User: The target is a DUF2087 domain-containing protein from Spirochaetota.

Target sequence: MTFMENVENLKTIVNSDGIIIRWPKKKEEKRAVLEYLITKFEKGCKYSELEVNLIIKKWHSFGDHSLLRRELYDAFLMDRSPDCSEYWVHETE

Starting nanobody, numbered sequentially along the chain: EVQLLESGGGLVQAGDSLRLSCAASGRTDSIYLVGWFRQAPGKEREFVAAIFLKIGITYYADSVKGRFTISRDNAKNTVYLQMNSLKPEDTAIYYCAASVTDSSDLNFGEDEFNYWGQGTQVTVSS

Structure prediction before any mutation:
Amino acid sequence: MTFMENVENLKTIVNSDGIIIRWPKKKEEKRAVLEYLITKFEKGCKYSELEVNLIIKKWHSFGDHSLLRRELYDAFLMDRSPDCSEYWVHETE
Amino acid sequence: EVQLLESGGGLVQAGDSLRLSCAASGRTDSIYLVGWFRQAPGKEREFVAAIFLKIGITYYADSVKGRFTISRDNAKNTVYLQMNSLKPEDTAIYYCAASVTDSSDLNFGEDEFNYWGQGTQVTVSS
């Protein structure tokens, strides 16, 4: 996947208001969506699961915040406590 | 324990703007959600607007969408309700309310809120 293909495909995935309007099939596009979505969270901040869900609901329109939350965790972009009581942006330091 | 103090109410003309303030004191770091409710004479208290303090996400009753804006200043422990294009139907006592429970069904019923202010009167004349 070239950089130009990713940029053009992202324009069909994220609308002009910055809302993710679909979950793409291609692995590279999925990663780009998640990299965009994680920017809506503040580094060094702890979130409850509800707070994470509300941010994700704000930034996508296809009604599947649970999918996007799991994908953020599985992609190592978001960490969580074992009991899922706290979430935070993954720090790679 | 949390104490809430509303201010900014008054008498205005239809079409005017007014800004309400809700100053929080006490254990303000425990506040998760702040809401504004209003009660017109002879009516039940109704939800107006809410803001999740940490994440800044807001909700509005349909009757005020586009006219009212809820906002926060976390450094001052204060939440604001900017009310534009006021109508006589907006006449009510406005209450600030706070929740310290980190859950919500997004219906914003009165029972979701643990602490309440005394209210401030807003009167909009035609």

Expert: All structures and binding effects here are predictions from computer-modelled interfaces, not measurements.

User: What does Leu106→Val do? This CDR3 leucine rests against the target's Leu54.

Expert: Predicted affinity holds steady, and the starting design remains the reference. The shorter valine only grazes Leu54, which suggests that close packing here contributes little.

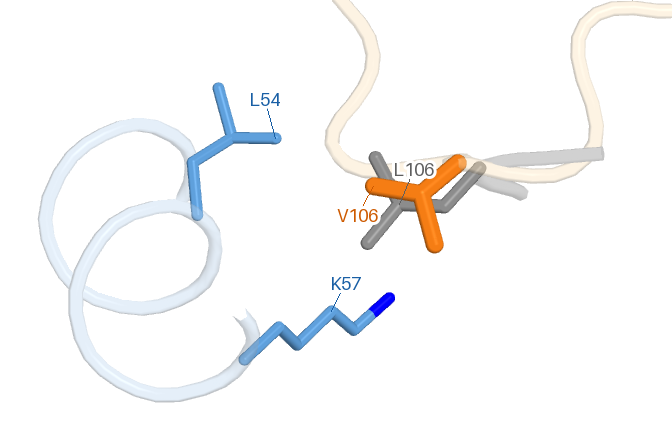
Leu106→Val near the target's Leu54 and Lys57, with the old binder overlaid on the new pose, the old side chain gray, the new one orange and target residues blue. Here and below, any dashes link polar atoms that lie close in one sampled model; only those that persist from model to model count as bonds in the text.

User: And Ser104→Phe, where the CDR3 serine just brushes the target's Leu50?

Expert: The modelled interface deteriorates. Phenylalanine does lie against Leu50, so the contacts alone don't explain the loss; the ring may be too bulky for this spot.

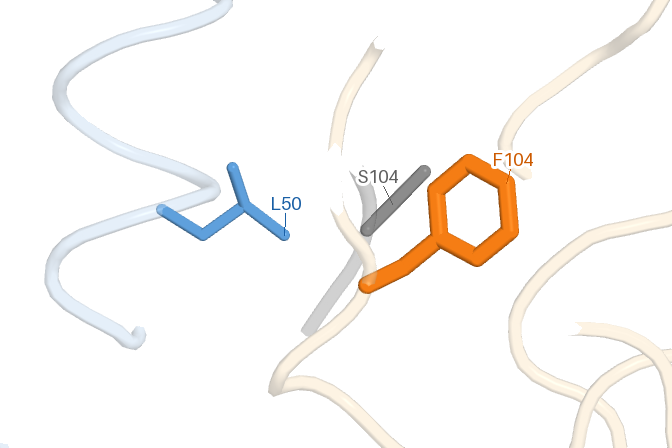
Ser104→Phe beside the target's Leu50.

User: In CDR2, Ile57 sits against the target's Leu54, Ile55 and Lys58. What happens with Ile57→Asp?

Expert: Predicted affinity falls sharply, and the nanobody can no longer be placed reliably on the target. A carboxylate is costly to bury against leucine and isoleucine, and the nearby lysine apparently cannot compensate.

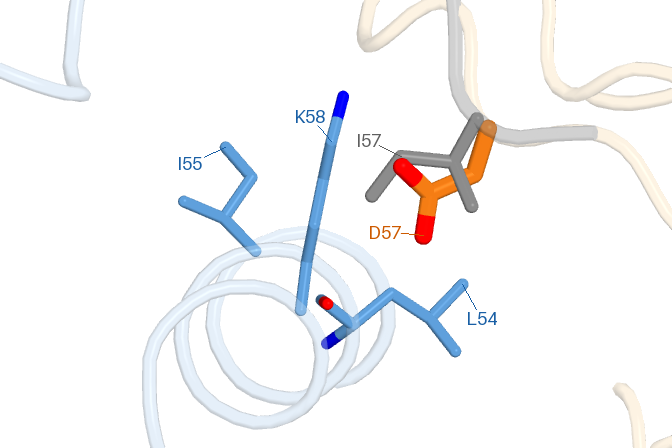
Ile57→Asp with the target's Leu54, Ile55 and Lys58.

User: Its neighbour Thr58 has no consistent contact with the target. How does Thr58→Trp fare?

Expert: This mutant is expected to be a stronger binder and becomes the reference. Tryptophan lies against the target's Lys58 and forms a backbone hydrogen bond with it. The binder's Tyr59 also meets that lysine, while its Tyr32 reaches the target's Leu54. The broad ring probably helps by covering the lysine's hydrocarbon stem.

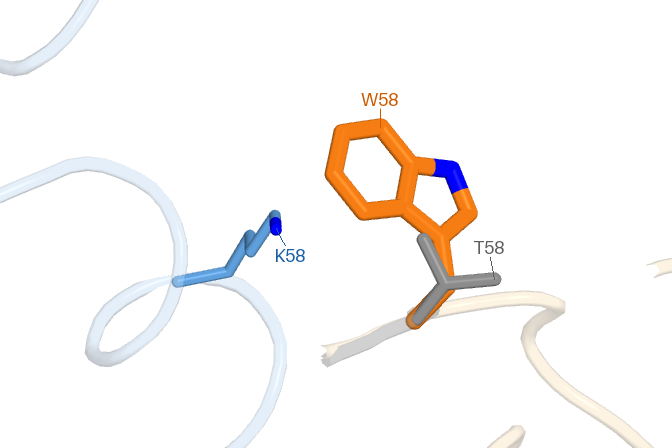
Thr58→Trp at the target's Lys58, with the old binder overlaid on the new pose.

User: What about Asp102→Leu in CDR3? The aspartate leans on the target's Leu50.

Expert: The modelled interface improves, so the reference now carries both Trp58 and Leu102. The leucine touches the target's Leu50, Glu51 and Leu54, likely suiting this greasy helix face better than an acid close to Glu51. Elsewhere, the binder's Trp58 gains the target's Trp59 and its Ile57 settles against Leu54, while its Tyr32 and Ser104 leave Leu54 and its Leu106 leaves the target's Lys57.

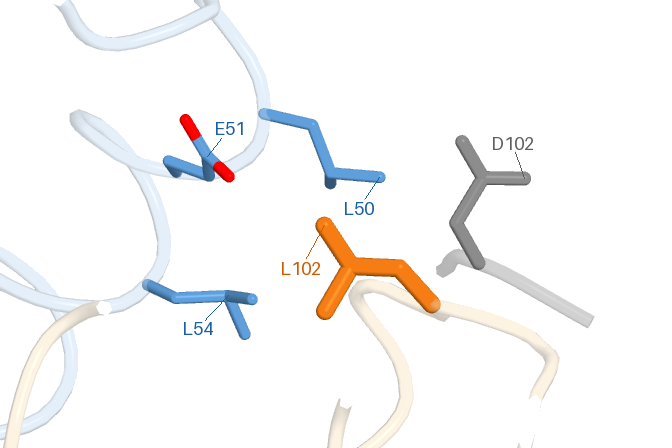
Asp102→Leu with the target's Leu50, Glu51 and Leu54.

User: The binder's Ser104 now has a backbone hydrogen bond with the target's Lys57. What comes of Ser104→Thr?

Expert: Predicted affinity is essentially unchanged, so serine stays. Threonine keeps the bond and nestles against the target's Leu50, Leu54 and Lys57, and the binder's Leu106 regains Lys57. More contact need not mean a better design.

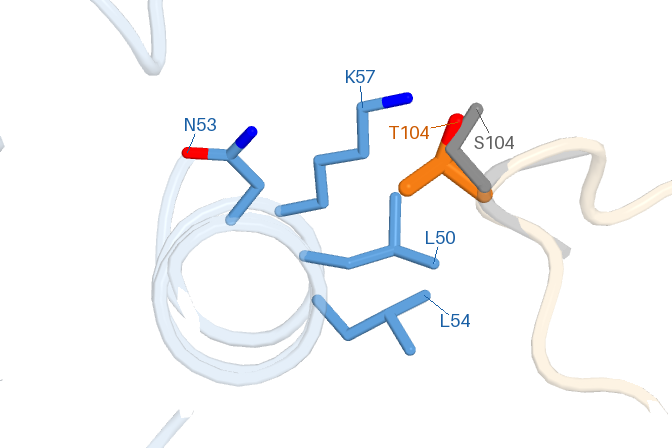
Ser104→Thr among the target's Leu50, Asn53, Leu54 and Lys57.

User: Suppose Trp58→Thr restores the original residue. The binder's tryptophan touches the target's Lys58 and Trp59, with a backbone hydrogen bond to the lysine.

Expert: Predicted affinity falls, and tryptophan is kept. Threonine retains the hydrogen bond but loses the packing against both residues. The binder's Ile57 also slips off the target's Leu54, while its Leu106 picks up Lys57. Since the bond survives, the ring itself seems to supply the advantage.

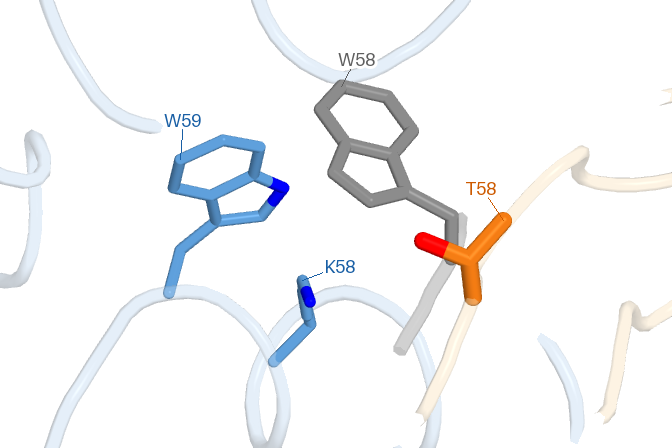
Trp58→Thr beside the target's Lys58 and Trp59.

User: How about Ile57→Gly, at the binder residue that touches the target's Leu54, Ile55 and Lys58?

Expert: The result is expected to be a far weaker binder, with no dependable bound arrangement. Glycine adds no charge, yet like aspartate it removes the hydrophobic side chain, and it may loosen the loop too. Together the two swaps point to isoleucine as an anchor.

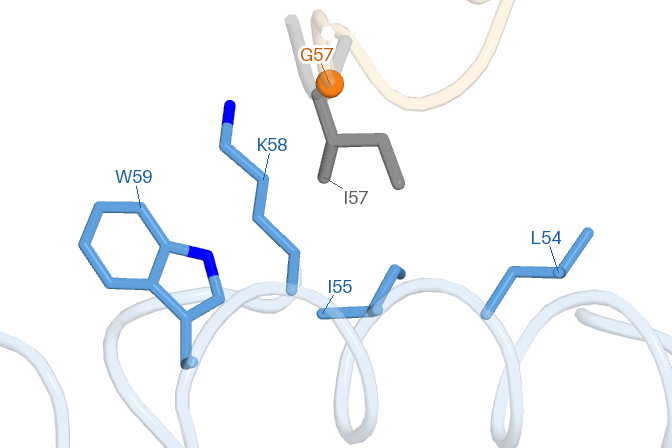
Ile57→Gly with the target's Leu54, Ile55, Lys58 and Trp59.

User: In the reference, Tyr32 of CDR1 only skims the target's Glu51. What does Tyr32→Phe change?

Expert: The modelled interface is about as good as before, and tyrosine stays. Phenylalanine makes no lasting target contact. The binder's Ser104 gains a hydrogen bond to the target's Lys57, and its Ile57 loses Leu54. The tyrosine hydroxyl looks dispensable.

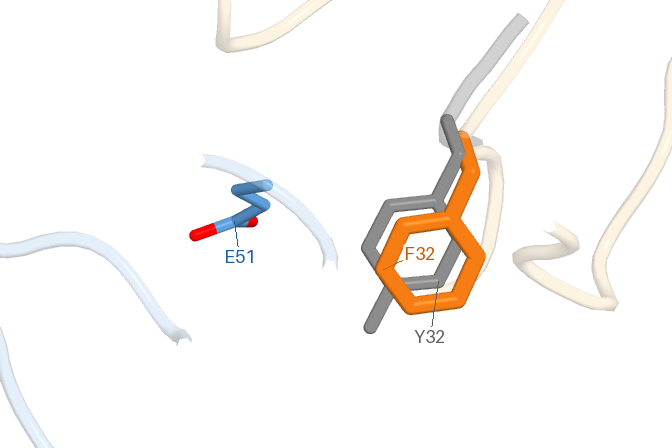
Tyr32→Phe near the target's Glu51.

User: And Leu106→Asp, replacing the binder leucine that lies on the target's Leu54?

Expert: Here the modelled interface deteriorates. Aspartate finds no stable partner, and the binder's Trp58 loses the target's Trp59. A charge may be unwelcome beside this hydrophobic patch, or may shift the loop.

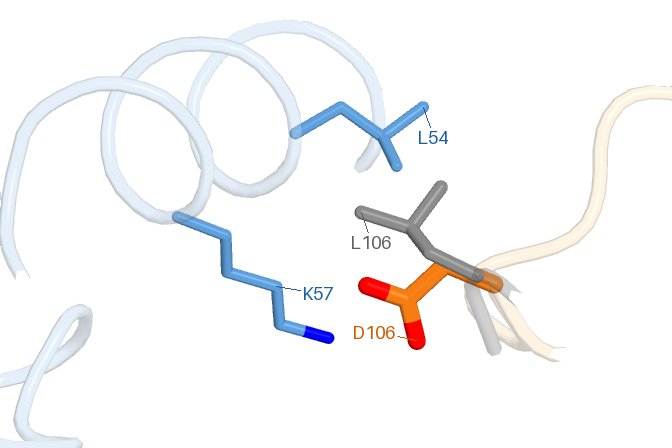
Leu106→Asp near the target's Leu54 and Lys57.

User: What if that contact with the target's Leu54 is left to a ring, with Leu106→Tyr?

Expert: Predicted affinity hardly moves, and the reference keeps leucine. Tyrosine still rests on Leu54, and the binder's Asp105 forms a salt bridge with the target's Lys57. There seems to be room for a ring, though no net reward.

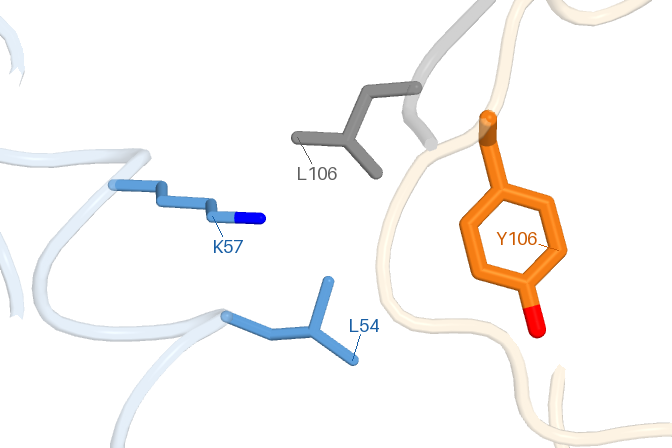
Leu106→Tyr with the target's Leu54 and Lys57.

User: Back at the binder's Tyr32, with its faint touch on the target's Glu51, how does Tyr32→Leu do?

Expert: It is expected to be a weaker binder. Leucine has no steady hold on the target, but neither does the tolerated phenylalanine, so contacts don't account for the difference. An aromatic ring may help support the binder's own loops.

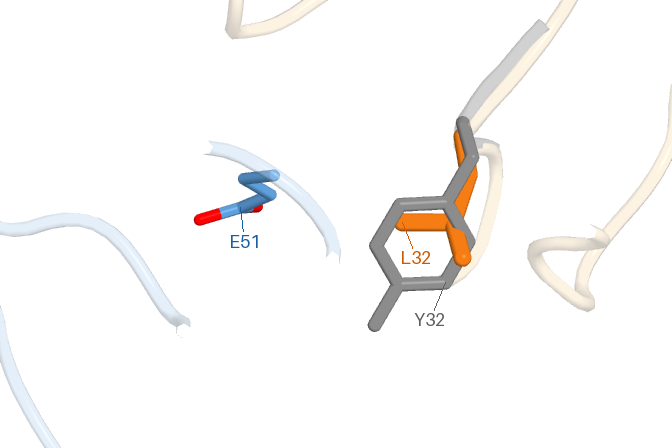
Tyr32→Leu near the target's Glu51.

User: Tyr59 in the binder's CDR2 lies against the target's Lys58. What is the effect of Tyr59→Trp?

Expert: Predicted affinity falls. The new tryptophan still touches Lys58, leaving no obvious explanation in the contacts. Perhaps the larger ring fits less comfortably here.

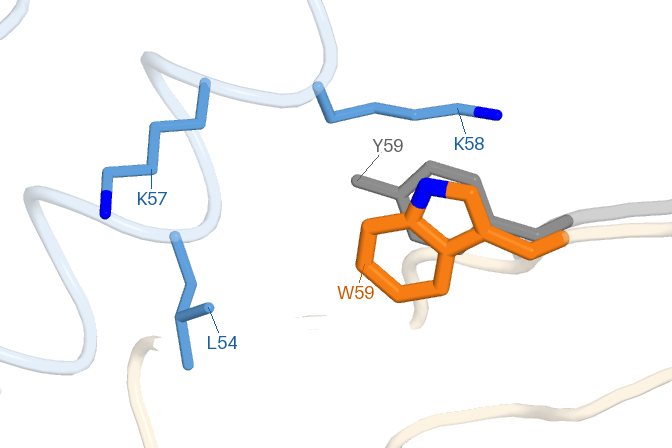
The binder's Tyr59→Trp with the target's Leu54, Lys57 and Lys58.

User: How does Leu106→Phe compare with the leucine resting on the target's Leu54?

Expert: The two are level in predicted affinity, so leucine stays. Phenylalanine makes no persistent target contact, and the salt bridge between the binder's Asp105 and the target's Lys57 appears again. Losing Leu54 is evidently tolerable here, so aspartate's penalty more likely comes from its charge or polarity.

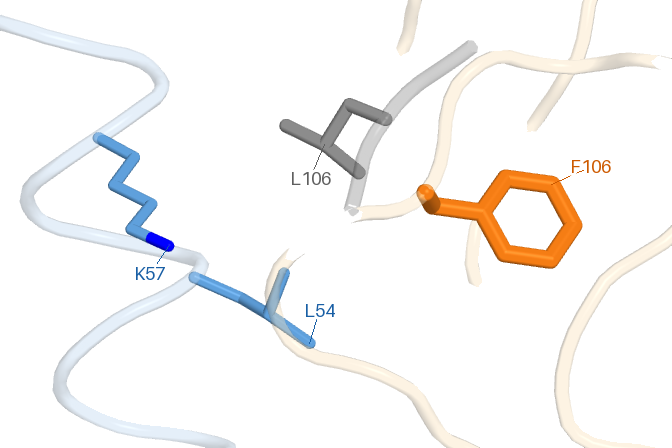
Leu106→Phe near the target's Leu54 and Lys57.

User: The binder's Lys54, in CDR2, lies against the target's Glu51, forms a salt bridge with it and hydrogen-bonds to the backbone of Lys46. What follows from Lys54→Trp?

Expert: The modelled interface deteriorates badly. Tryptophan holds on to nothing consistently, and the binder's Trp58 loses the target's Trp59. Lysine's flexible, positive tip can serve both an acid and a backbone carbonyl, a role that a rigid, neutral ring seems unable to fill.

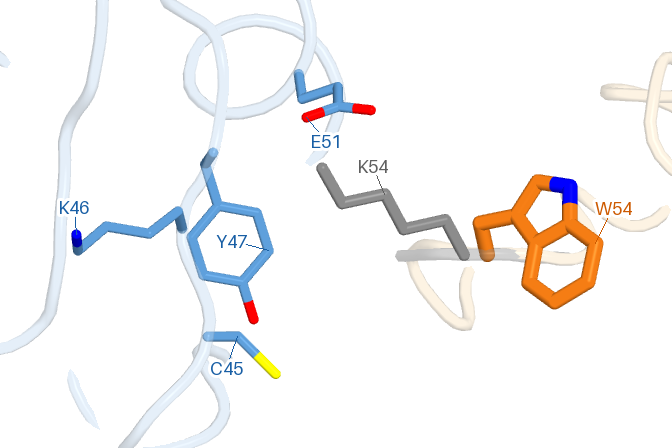
Lys54→Trp with the target's Cys45, Lys46, Tyr47 and Glu51.

User: What about Ser104→Arg, where the serine has its backbone hydrogen bond with the target's Lys57?

Expert: No clear change in affinity is predicted, and the reference stands. Arginine preserves the bond and touches the target's Leu50. Its flexibility may let it steer its charge clear of Lys57.

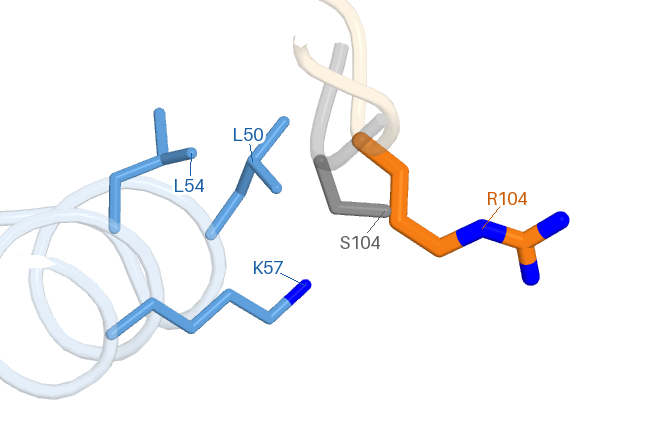
Ser104→Arg with the target's Leu50, Leu54 and Lys57.

User: And Ser104→Asp, starting from that same backbone bond with the target's Lys57?

Expert: Predicted affinity rises, making this mutant the reference. Aspartate keeps the bond, adds a salt bridge to Lys57 and a hydrogen bond to the target's Asn53, and fits against both, as well as Leu50 and Leu54. The binder's Leu106 gains Lys57, while its Ile57 and Leu102 lose Leu54. Threonine adds similar packing without benefit, so the new polar pairings are the likely cause.

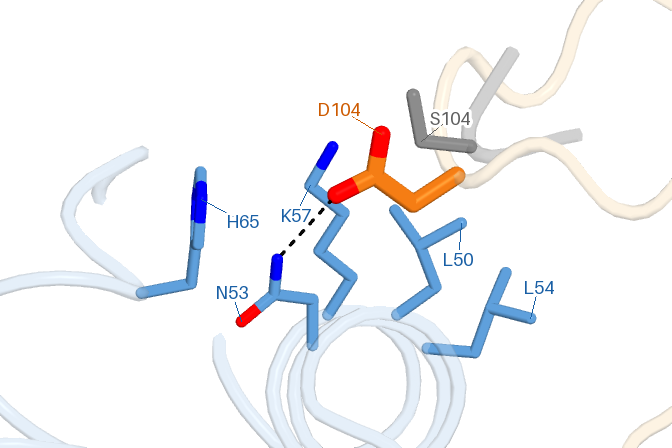
Ser104→Asp among the target's Leu50, Asn53, Leu54, Lys57 and His65.

User: Which design comes out best, and what does this target want from a binder?

Expert: The best carries Thr58→Trp + Asp102→Leu + Ser104→Asp. It is expected to be a much stronger binder than the starting nanobody, and its interface is modelled with confidence.

Final sequence: EVQLLESGGGLVQAGDSLRLSCAASGRTDSIYLVGWFRQAPGKEREFVAAIFLKIGIWYYADSVKGRFTISRDNAKNTVYLQMNSLKPEDTAIYYCAASVTLSDDLNFGEDEFNYWGQGTQVTVSS

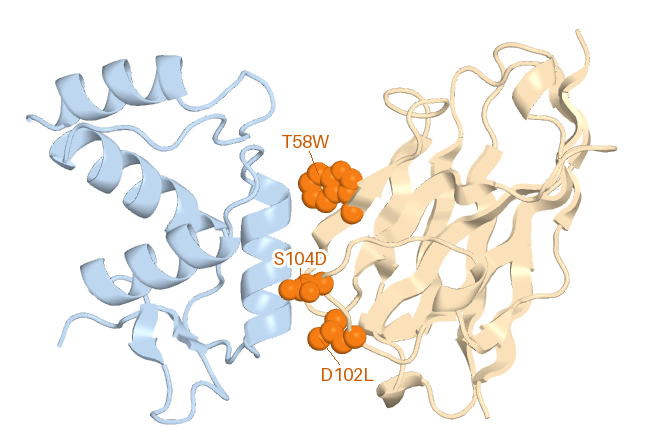
The whole final complex, with the target pale blue, the binder pale orange and the side chains that differ from the start as orange spheres.

The predictions favor hydrophobic cover along the target's helix from Leu50 to Trp59, with charges placed where they have partners. In CDR2, that means isoleucine at 57 against the target's Ile55 and Lys58, tryptophan at 58 against its Lys58 and Trp59, and lysine at 54 pairing with its Glu51 and Lys46 backbone. The binder's Phe52 and Ile55 also cover the target's Leu54, though no swap tests them.

In CDR3, the predictions favor leucine at 102 against the target's Leu50 and Glu51, and aspartate at 104 facing its Asn53 and Lys57. Binder position 106 accepts varied hydrophobic or aromatic side chains, and position 32 does best with an aromatic ring.

Above all, the predictions argue against aspartate or glycine at binder position 57 and tryptophan at 54. They also disfavor aspartate at 106, leucine at 32, tryptophan at 59 and, at least in the starting design, phenylalanine at 104.